# Fitting a helical minibinder to the strands of a PC4-like domain

The target was a transcriptional coactivator p15 (PC4) C-terminal domain-containing protein from unclassified Spirochaetota, possibly just one domain of it. Its site posed a problem of mixed chemistry: exposed hydrophobic side chains lay beside lysines, an arginine and polar groups. A binder had to cover the oily surface while leaving those neighbors with partners or access to water.

Target sequence: MAVLIKDIQRNNNEIIRIEVSEFKGKELINLRIWYVAGRDMDGTDIYKPTQKGVALNLSEFSELKDGIDKLEAYIKDKTSGTVPEQPAPVNKADYSEGIPDQEEEETEDKE

Starting binder, 91 residues: NEESEEEEEDIRVFDLYYSLRYAINKAYARARANGLSDRETYRILRRVARRYIRRFLRIMGDNLVEAIEVARLALEEEFGDDEELIDYLLN

The two are predicted to dock like this:
Amino acid sequence: MAVLIKDIQRNNNEIIRIEVSEFKGKELINLRIWYVAGRDMDGTDIYKPTQKGVALNLSEFSELKDGIDKLEAYIKDKTSGTVPEQPAPVNKADYSEGIPDQEEEETEDKE
Amino acid sequence: NEESEEEEEDIRVFDLYYSLRYAINKAYARARANGLSDRETYRILRRVARRYIRRFLRIMGDNLVEAIEVARLALEEEFGDDEELIDYLLN
Repeated sequence: MAVLIKDIQRNNNEIIRIEVSEFKGKELINLRIWYVAGRDMDGTDIYKPTQKGVALNLSEFSELKDGIDKLEAYIKDKTSGTVPEQPAPVNKADYSEGIPDQEEEETEDKE
Repeated sequence: NEESEEEEEDIRVFDLYYSLRYAINKAYARARANGLSDRETYRILRRVARRYIRRFLRIMGDNLVEAIEVARLALEEEFGDDEELIDYLLN
């Protein structure tokens, strides 16, 4: 049993799904990538889960929200042209093949 | 402490449950794309399910009943009320 909170469209084939799932009598926050596995007879996309995700206890939500609030502040400073007060964070896009230079460009933008 | 360790175990089992759902979906799609019969396909899926039950058992301290129950929940999400197929896959 799950309560759908939000789907974030990532690309044509994937969503990031935020839900609260009941599992073994407990509720868990589940942030997970789902993919389009096909279409039903009405032409509606059928989404299936991937192994890429993170589950959180409800008790961990306040720390998550604090992190997201800080992330929002960082993003606002970066898009306003304000110099960030912190060192550049680890860029999760570093997992992408062929984009090691993104982090290096931020590190070497003084060249 | 025991409460924190139990919560960590539940999270690990929950993540593995989604890994099983993904593995089953991908194995099924691959078998169909390769033109395998239903019989051949379901044999492959049963091997996947058996492998994941062993993984569940490592986390759950050899509680076979619970490991099979979690695997059944995963298969029910993918195959609905096809009890005959799900029983075959878990056997």

Every structure and binding outcome here was computed, and none was measured. Each variant was made from the best design so far, called the template, and compared with it. Target residues are labeled as such; all others belong to the binder.

## The first helix across the strands

At the start, the binder's first helix made most of the contacts. Phe14 lay against target Ser21, Phe23, Leu28, Asn30 and Ala55, while Tyr22 covered target Tyr35, Thr50 and Gln51. Acidic residues paired with target Lys24, Lys26, Arg32 and Lys48.

Tryptophan in place of Glu6, leucine in place of Tyr22 and threonine in place of Asn25 were likely a large setback. Trp6 found new packing around target Phe23 and Leu28, but Ile11 lost target Leu28 and Ala55. Leu22 no longer reached target Thr50, and Thr25 lacked the hydrogen bond to target Lys48. The added bulk apparently did not repay these losses.

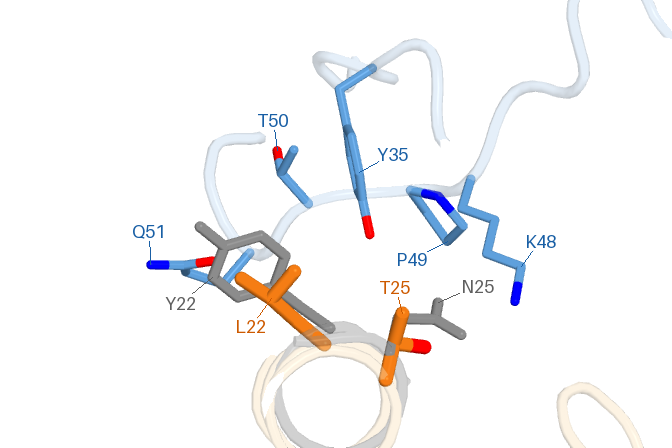
Leu22 and Thr25 near target Tyr35, Lys48 and Gln51, with old side chains gray, new ones orange and target residues blue. Dashes in these pictures mark polar contacts in a single prediction; some don't hold up in repeat predictions, and the text doesn't count them.

Against the template, a variant with aspartate in place of Glu7 and phenylalanine in place of both Tyr22 and Glu78 roughly tied on predicted affinity. Phe22 kept the tyrosine's packing, suggesting that the ring mattered more than the hydroxyl. Asp7 gained a salt bridge to target Lys26, while Phe78 gave up one to target Lys48. The template stayed.

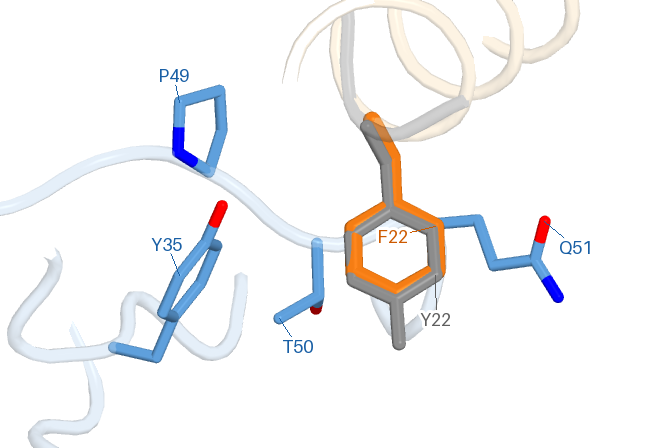
Phenylalanine in place of Tyr22, beside target Tyr35, Pro49, Thr50 and Gln51.

With methionine in place of both Asp10 and Phe14, valine in place of Tyr22 and glutamate in place of Val70, predicted binding decreased sharply. Met10 traded salt bridges to target Lys24 and Lys26 for packing. Met14 lost target Asn30, Val22 lost target Tyr35, and Glu70 scarcely reached target Phe23, which the valine had covered.

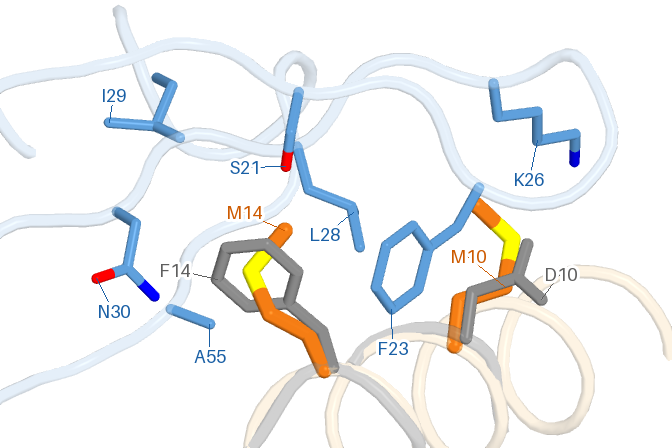
Met10 and Met14 near target Phe23, Lys26 and Leu28, with the old binder laid onto the new pose.

Alanine in place of Asp10, leucine in place of Asp15 and isoleucine in place of Tyr22 were probably a severe setback. No reliable binding arrangement emerged, so new contacts could not be read. The substitutions removed an aromatic ring and the carboxylates that had paired with target Lys24, Lys26 and Arg32.

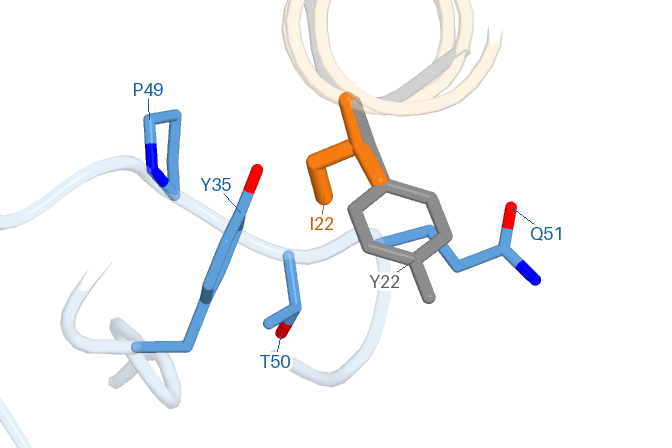
Isoleucine in place of Tyr22 near target Tyr35 and Gln51, with the variant laid onto the template's pose.

A variant with histidine in place of Phe14, phenylalanine in place of Tyr18, glutamine in place of Ser19 and arginine in place of Glu66 lost to the template on predicted affinity. The binder shifted, and the smaller, more polar His14 held only target Phe23 and Leu28. Phe18 could not make the tyrosine's hydrogen bonds to target Glu19 and Asn30, and Arg66 put a positive charge beside target Lys24. Gln19 still only grazed the target.

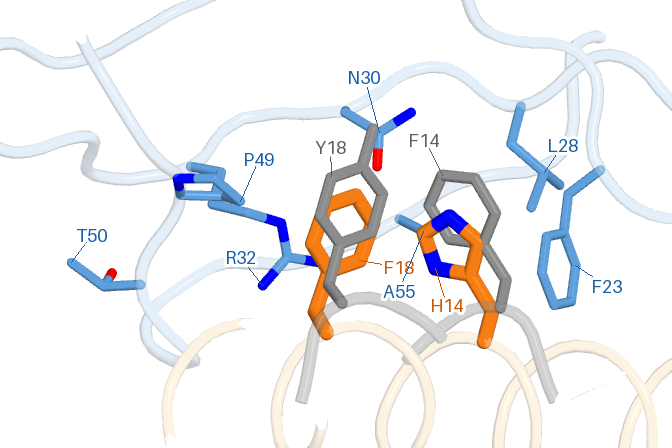
His14 and Phe18 among target Phe23, Leu28, Asn30, Arg32 and Pro49.

## The amino terminus and the lysine loop

With leucine in place of Glu3, aspartate in place of Glu7 and methionine in place of Tyr18, predicted binding increased. Leu3 packed against target Asn57 and Glu60, where the glutamate had held nothing steadily. Asp7 paired with target Lys26, as did the unchanged Glu6. Met18 gave up the hydrogen bonds but still lay on target Arg32 and Pro49. No substitution could be credited alone, and all three entered the new template.

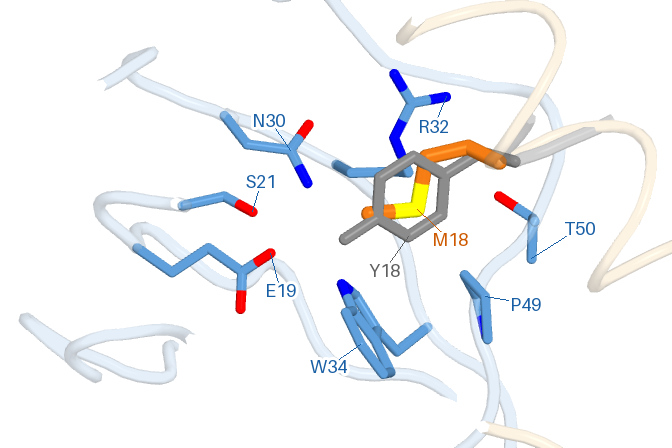
Methionine in place of Tyr18, near target Glu19, Asn30, Arg32 and Pro49.

Tyrosine in place of both Asp7 and Asn25, with tryptophan in place of Glu66, was likely a major step back. All three rings found packing, and Tyr25 hydrogen-bonded to the backbone of target Ala37. However, salt bridges from positions 7 and 66 to target Lys26 and Lys24 disappeared, suggesting that covering these lysines was a poor substitute for pairing with them.

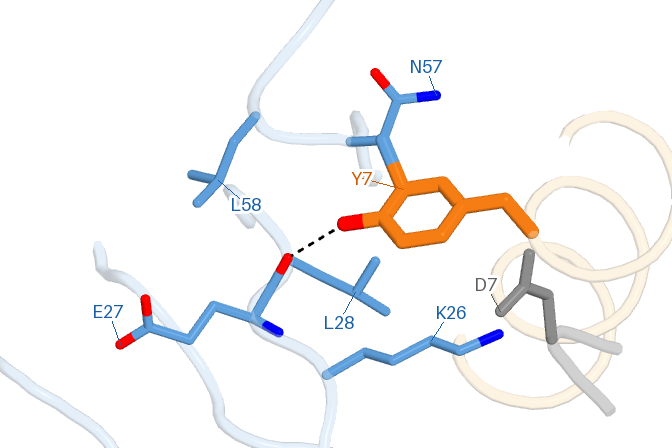
Tyrosine in place of Asp7, beside target Lys26, Leu28 and Asn57.

A variant with aspartate in place of Glu6, valine in place of Glu9 and threonine in place of Arg21 fell behind the template on predicted affinity. Asp6, perhaps too short, lost the salt bridge to target Lys26, and the binder moved. Thr21 still packed on target Pro49, while Val9 gave up only a glancing contact.

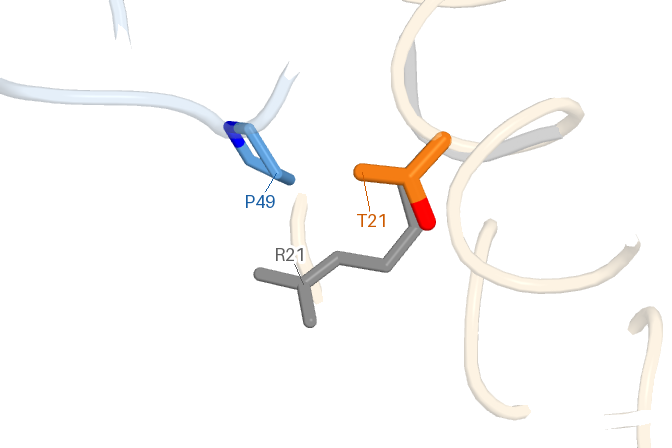
Threonine in place of Arg21 at target Pro49, with the old binder laid onto the new pose.

## The hydrophobic center and its rim

With valine in place of Ile11, leucine in place of Phe14, phenylalanine in place of Arg21 and histidine in place of Tyr22, predicted binding dropped steeply. The complex could not be modelled with confidence. Shrinking Ile11, which had touched target Leu56 and Asn57, along with both broadly packed rings may have left too little fitted surface.

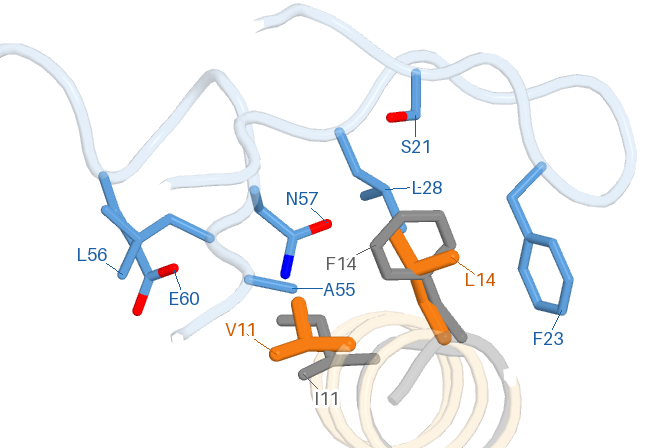
Val11 and Leu14 with target Phe23, Leu28, Ala55 and Leu56.

Arginine in place of Ile11, glutamate in place of Asp15, methionine in place of Lys26 and aspartate in place of Glu66 were likely a setback. Glu15 kept the salt bridge to target Arg32, and Met26 stayed on target Tyr35. But Arg11 exchanged target Leu56 and Asn57 for target Ala55, and the shorter Asp66 no longer paired with target Lys24. Glu6 also lost its salt bridge.

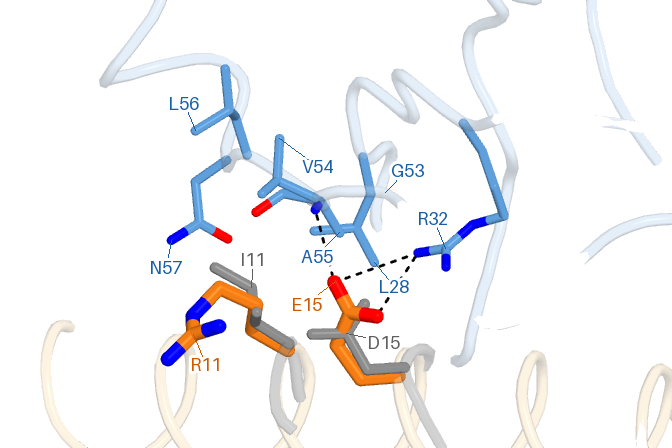
Arg11 and Glu15 near target Arg32, Ala55 and Leu56.

A variant with proline in place of Asp10, arginine in place of Lys26, phenylalanine in place of Tyr52 and lysine in place of Glu77 lost heavily to the template on predicted affinity. Proline removed the carboxylate serving target Lys24 and Lys26 and may have distorted the helix. The binder shifted, and Glu6 and Asp7 lost their salt bridges too. Arg26 only brushed target Tyr35; positions 52 and 77 had contributed little contact.

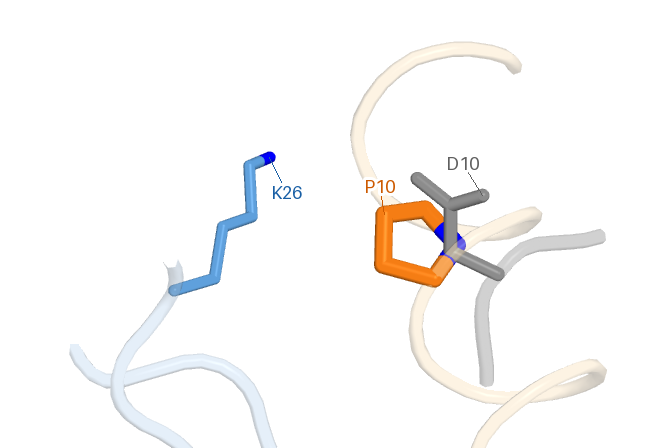
Proline in place of Asp10 at target Lys26, with the old binder laid onto the new pose.

With leucine in place of Glu2, alanine in place of Val13, asparagine in place of Asp15 and phenylalanine in place of Met60, predicted binding rose. The contacts did little to explain why. Ala13 still touched target Phe23, Asn15 replaced the salt bridge to target Arg32 with a hydrogen bond, and Leu2 and Phe60 made little or no contact. All four were carried into the new template.

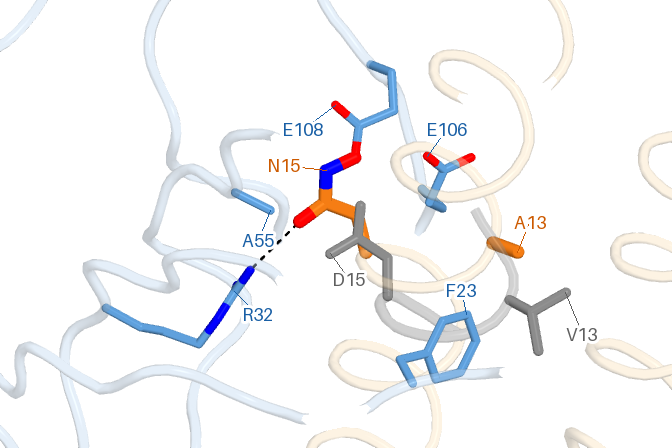
Ala13 and Asn15 with target Phe23, Arg32 and Glu106.

## Around target Lys26 and Arg32

Glycine in place of Asp7, phenylalanine in place of Leu16 and tyrosine in place of Phe60 were probably a step back. Gly7 could not pair with target Lys26, and glycine tends to loosen helices. The binder shifted, and Asp10 lost target Lys24. Neither new ring made steady contact.

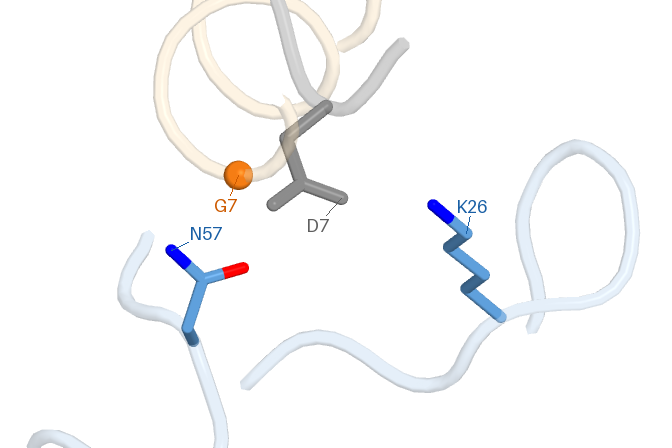
Glycine in place of Asp7, near target Lys26 and Asn57.

Against the template, a variant with glutamate in place of both Leu3 and Asp7, aspartate in place of Asn15 and leucine in place of Phe60 lost on predicted affinity. Asp15 restored the salt bridge to target Arg32, but Glu3 lost the leucine's packing, and Glu7 turned from target Lys26 to target Asn57 and Ser59. In the shifted complex, Asp10 again lost target Lys24.

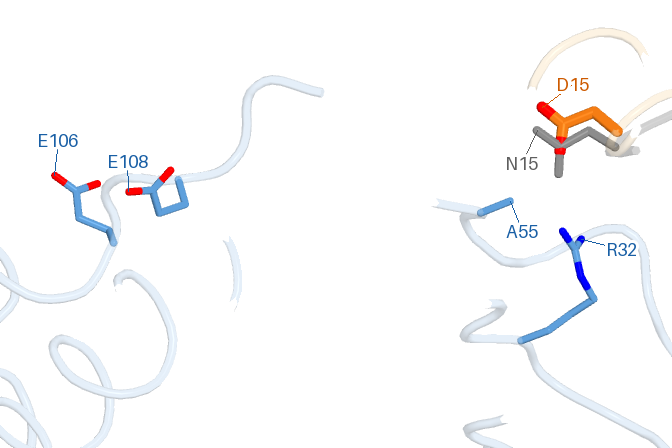
Aspartate in place of Asn15, near target Arg32, Ala55 and Glu106.

With glutamate in place of Asp7, aspartate in place of Asn15, tyrosine in place of Met18 and methionine in place of Phe60, all starting residues, predicted binding decreased. The salt bridge to target Arg32 and the hydrogen bond to target Asn30 returned. Yet the binder moved, Glu7 missed target Lys26, and Tyr22 lost target Pro49. Leu3 was still present, so it apparently could not sustain the template's advantage without these four.

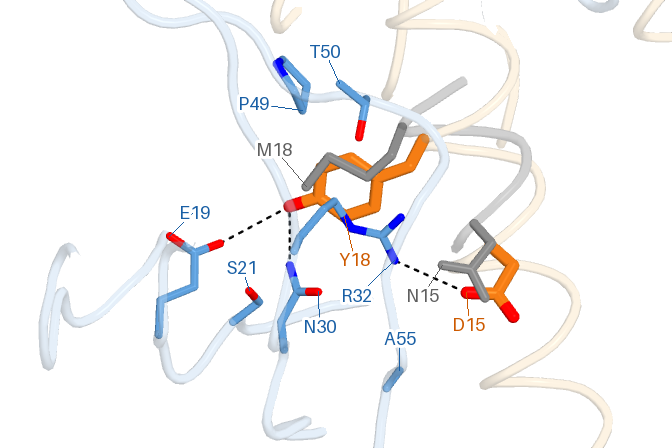
Tyr18 and Asp15 among target Asn30, Arg32 and Pro49.

## The flanking helices and the main patch

Glutamine in place of Arg12, tyrosine in place of Arg55, asparagine in place of Glu77 and serine in place of Glu78 were likely a setback. None of the new residues held the target steadily. Arg55 had hydrogen-bonded to the backbone of target Glu104, and Glu78 had paired with target Lys48. Since an earlier variant had tied without Glu78, that salt bridge alone was an uncertain explanation.

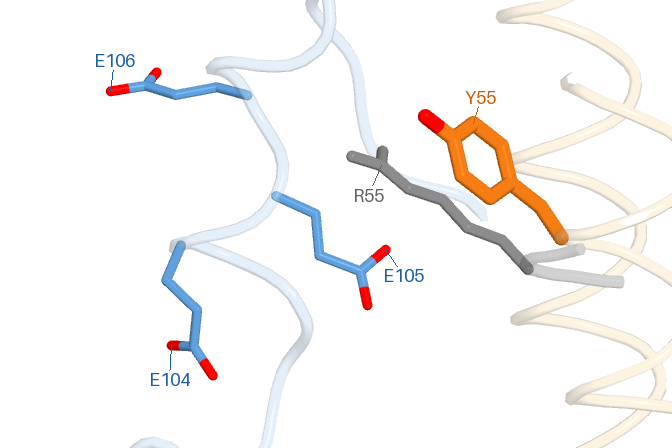
Tyrosine in place of Arg55, near target Glu104, Glu105 and Glu106.

A variant with phenylalanine in place of Glu6, glycine in place of Glu77 and leucine in place of Glu78 trailed far behind the template on predicted affinity. Phe6 packed on target Phe23, Lys26 and Leu28, much as tryptophan had. The binder shifted, Leu3 lost its packing, and positions 6, 7 and 78 lost their salt bridges. A ring at position 6 may have won its contacts by displacing its neighbors.

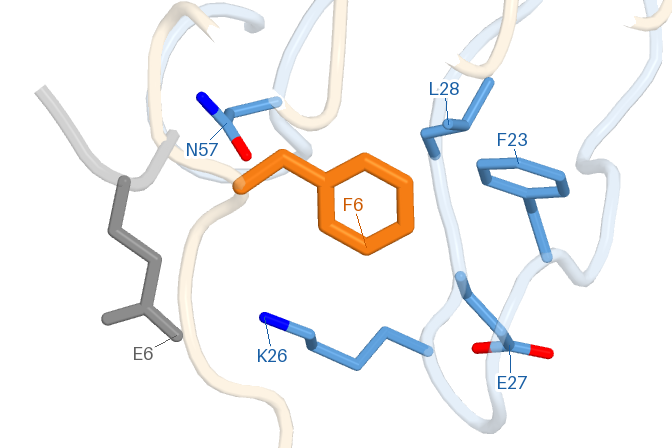
Phenylalanine in place of Glu6 near target Phe23, Lys26 and Leu28, with the old binder laid onto the new pose.

With glutamate in place of Asp7, aspartate in place of Glu9, histidine in place of Arg12 and methionine in place of Phe14, predicted binding fell. Met14 reached only target Phe23 and Leu28, a smaller area than the ring had covered, and Glu7 again failed to pair with target Lys26. Positions 9 and 12 had little contact to lose.

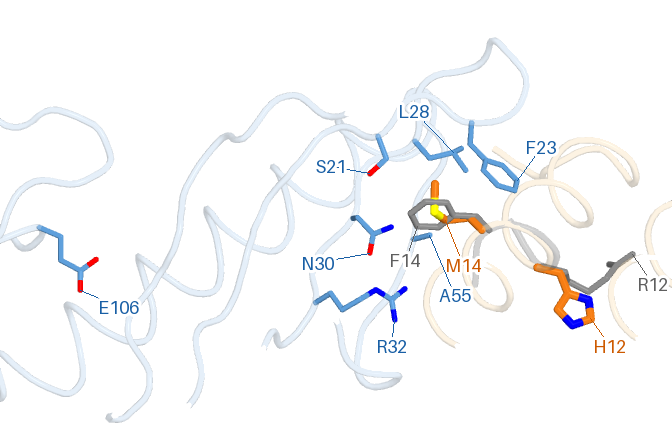
Met14 and His12 with target Phe23, Leu28, Arg32 and Glu106.

## What the site asks of a binder

The best design was the template carrying Leu2, Leu3, Asp7, Ala13, Asn15, Met18 and Phe60. It had a confidently modelled interface and was predicted to bind better than the start.

Final sequence: NLLSEEDEEDIRAFNLYMSLRYAINKAYARARANGLSDRETYRILRRVARRYIRRFLRIFGDNLVEAIEVARLALEEEFGDDEELIDYLLN

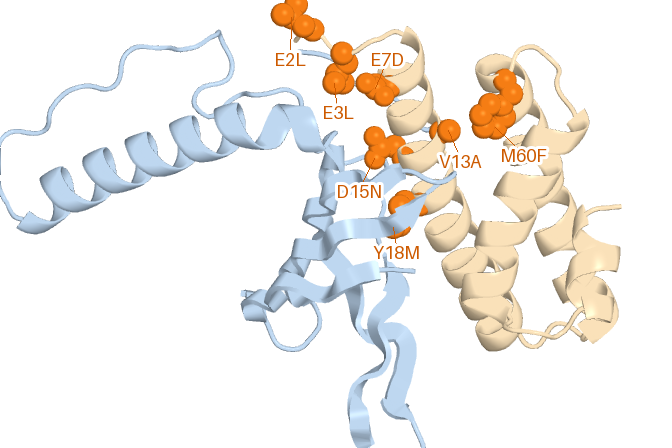
The final complex, with the target pale blue, the binder pale orange and side chains that differ from the start as orange spheres.

Because substitutions came in groups, each positional preference remained an inference. The predictions favored two aromatic anchors: phenylalanine at 14, over target Phe23, Leu28 and Ala55, and tyrosine or phenylalanine at 22, against target Tyr35, Thr50 and Gln51. Supporting packing came from Leu3 at target Asn57 and Glu60, Ile11 at target Leu56, and Met18 at target Arg32 and Pro49.

They also favored carboxylates of suitable reach around target Lys24 and Lys26: glutamate at 6 and 66, and aspartate at 7 and 10. Target Arg32, by contrast, accepted a neutral hydrogen-bonding partner, Asn15.

The predictions argued against smaller or nonaromatic anchors, a positive charge beside target Lys24, and proline or glycine within the first helix. They likewise disfavored trading the acids at the lysine loop for bulky rings, even where those rings found new surface to cover.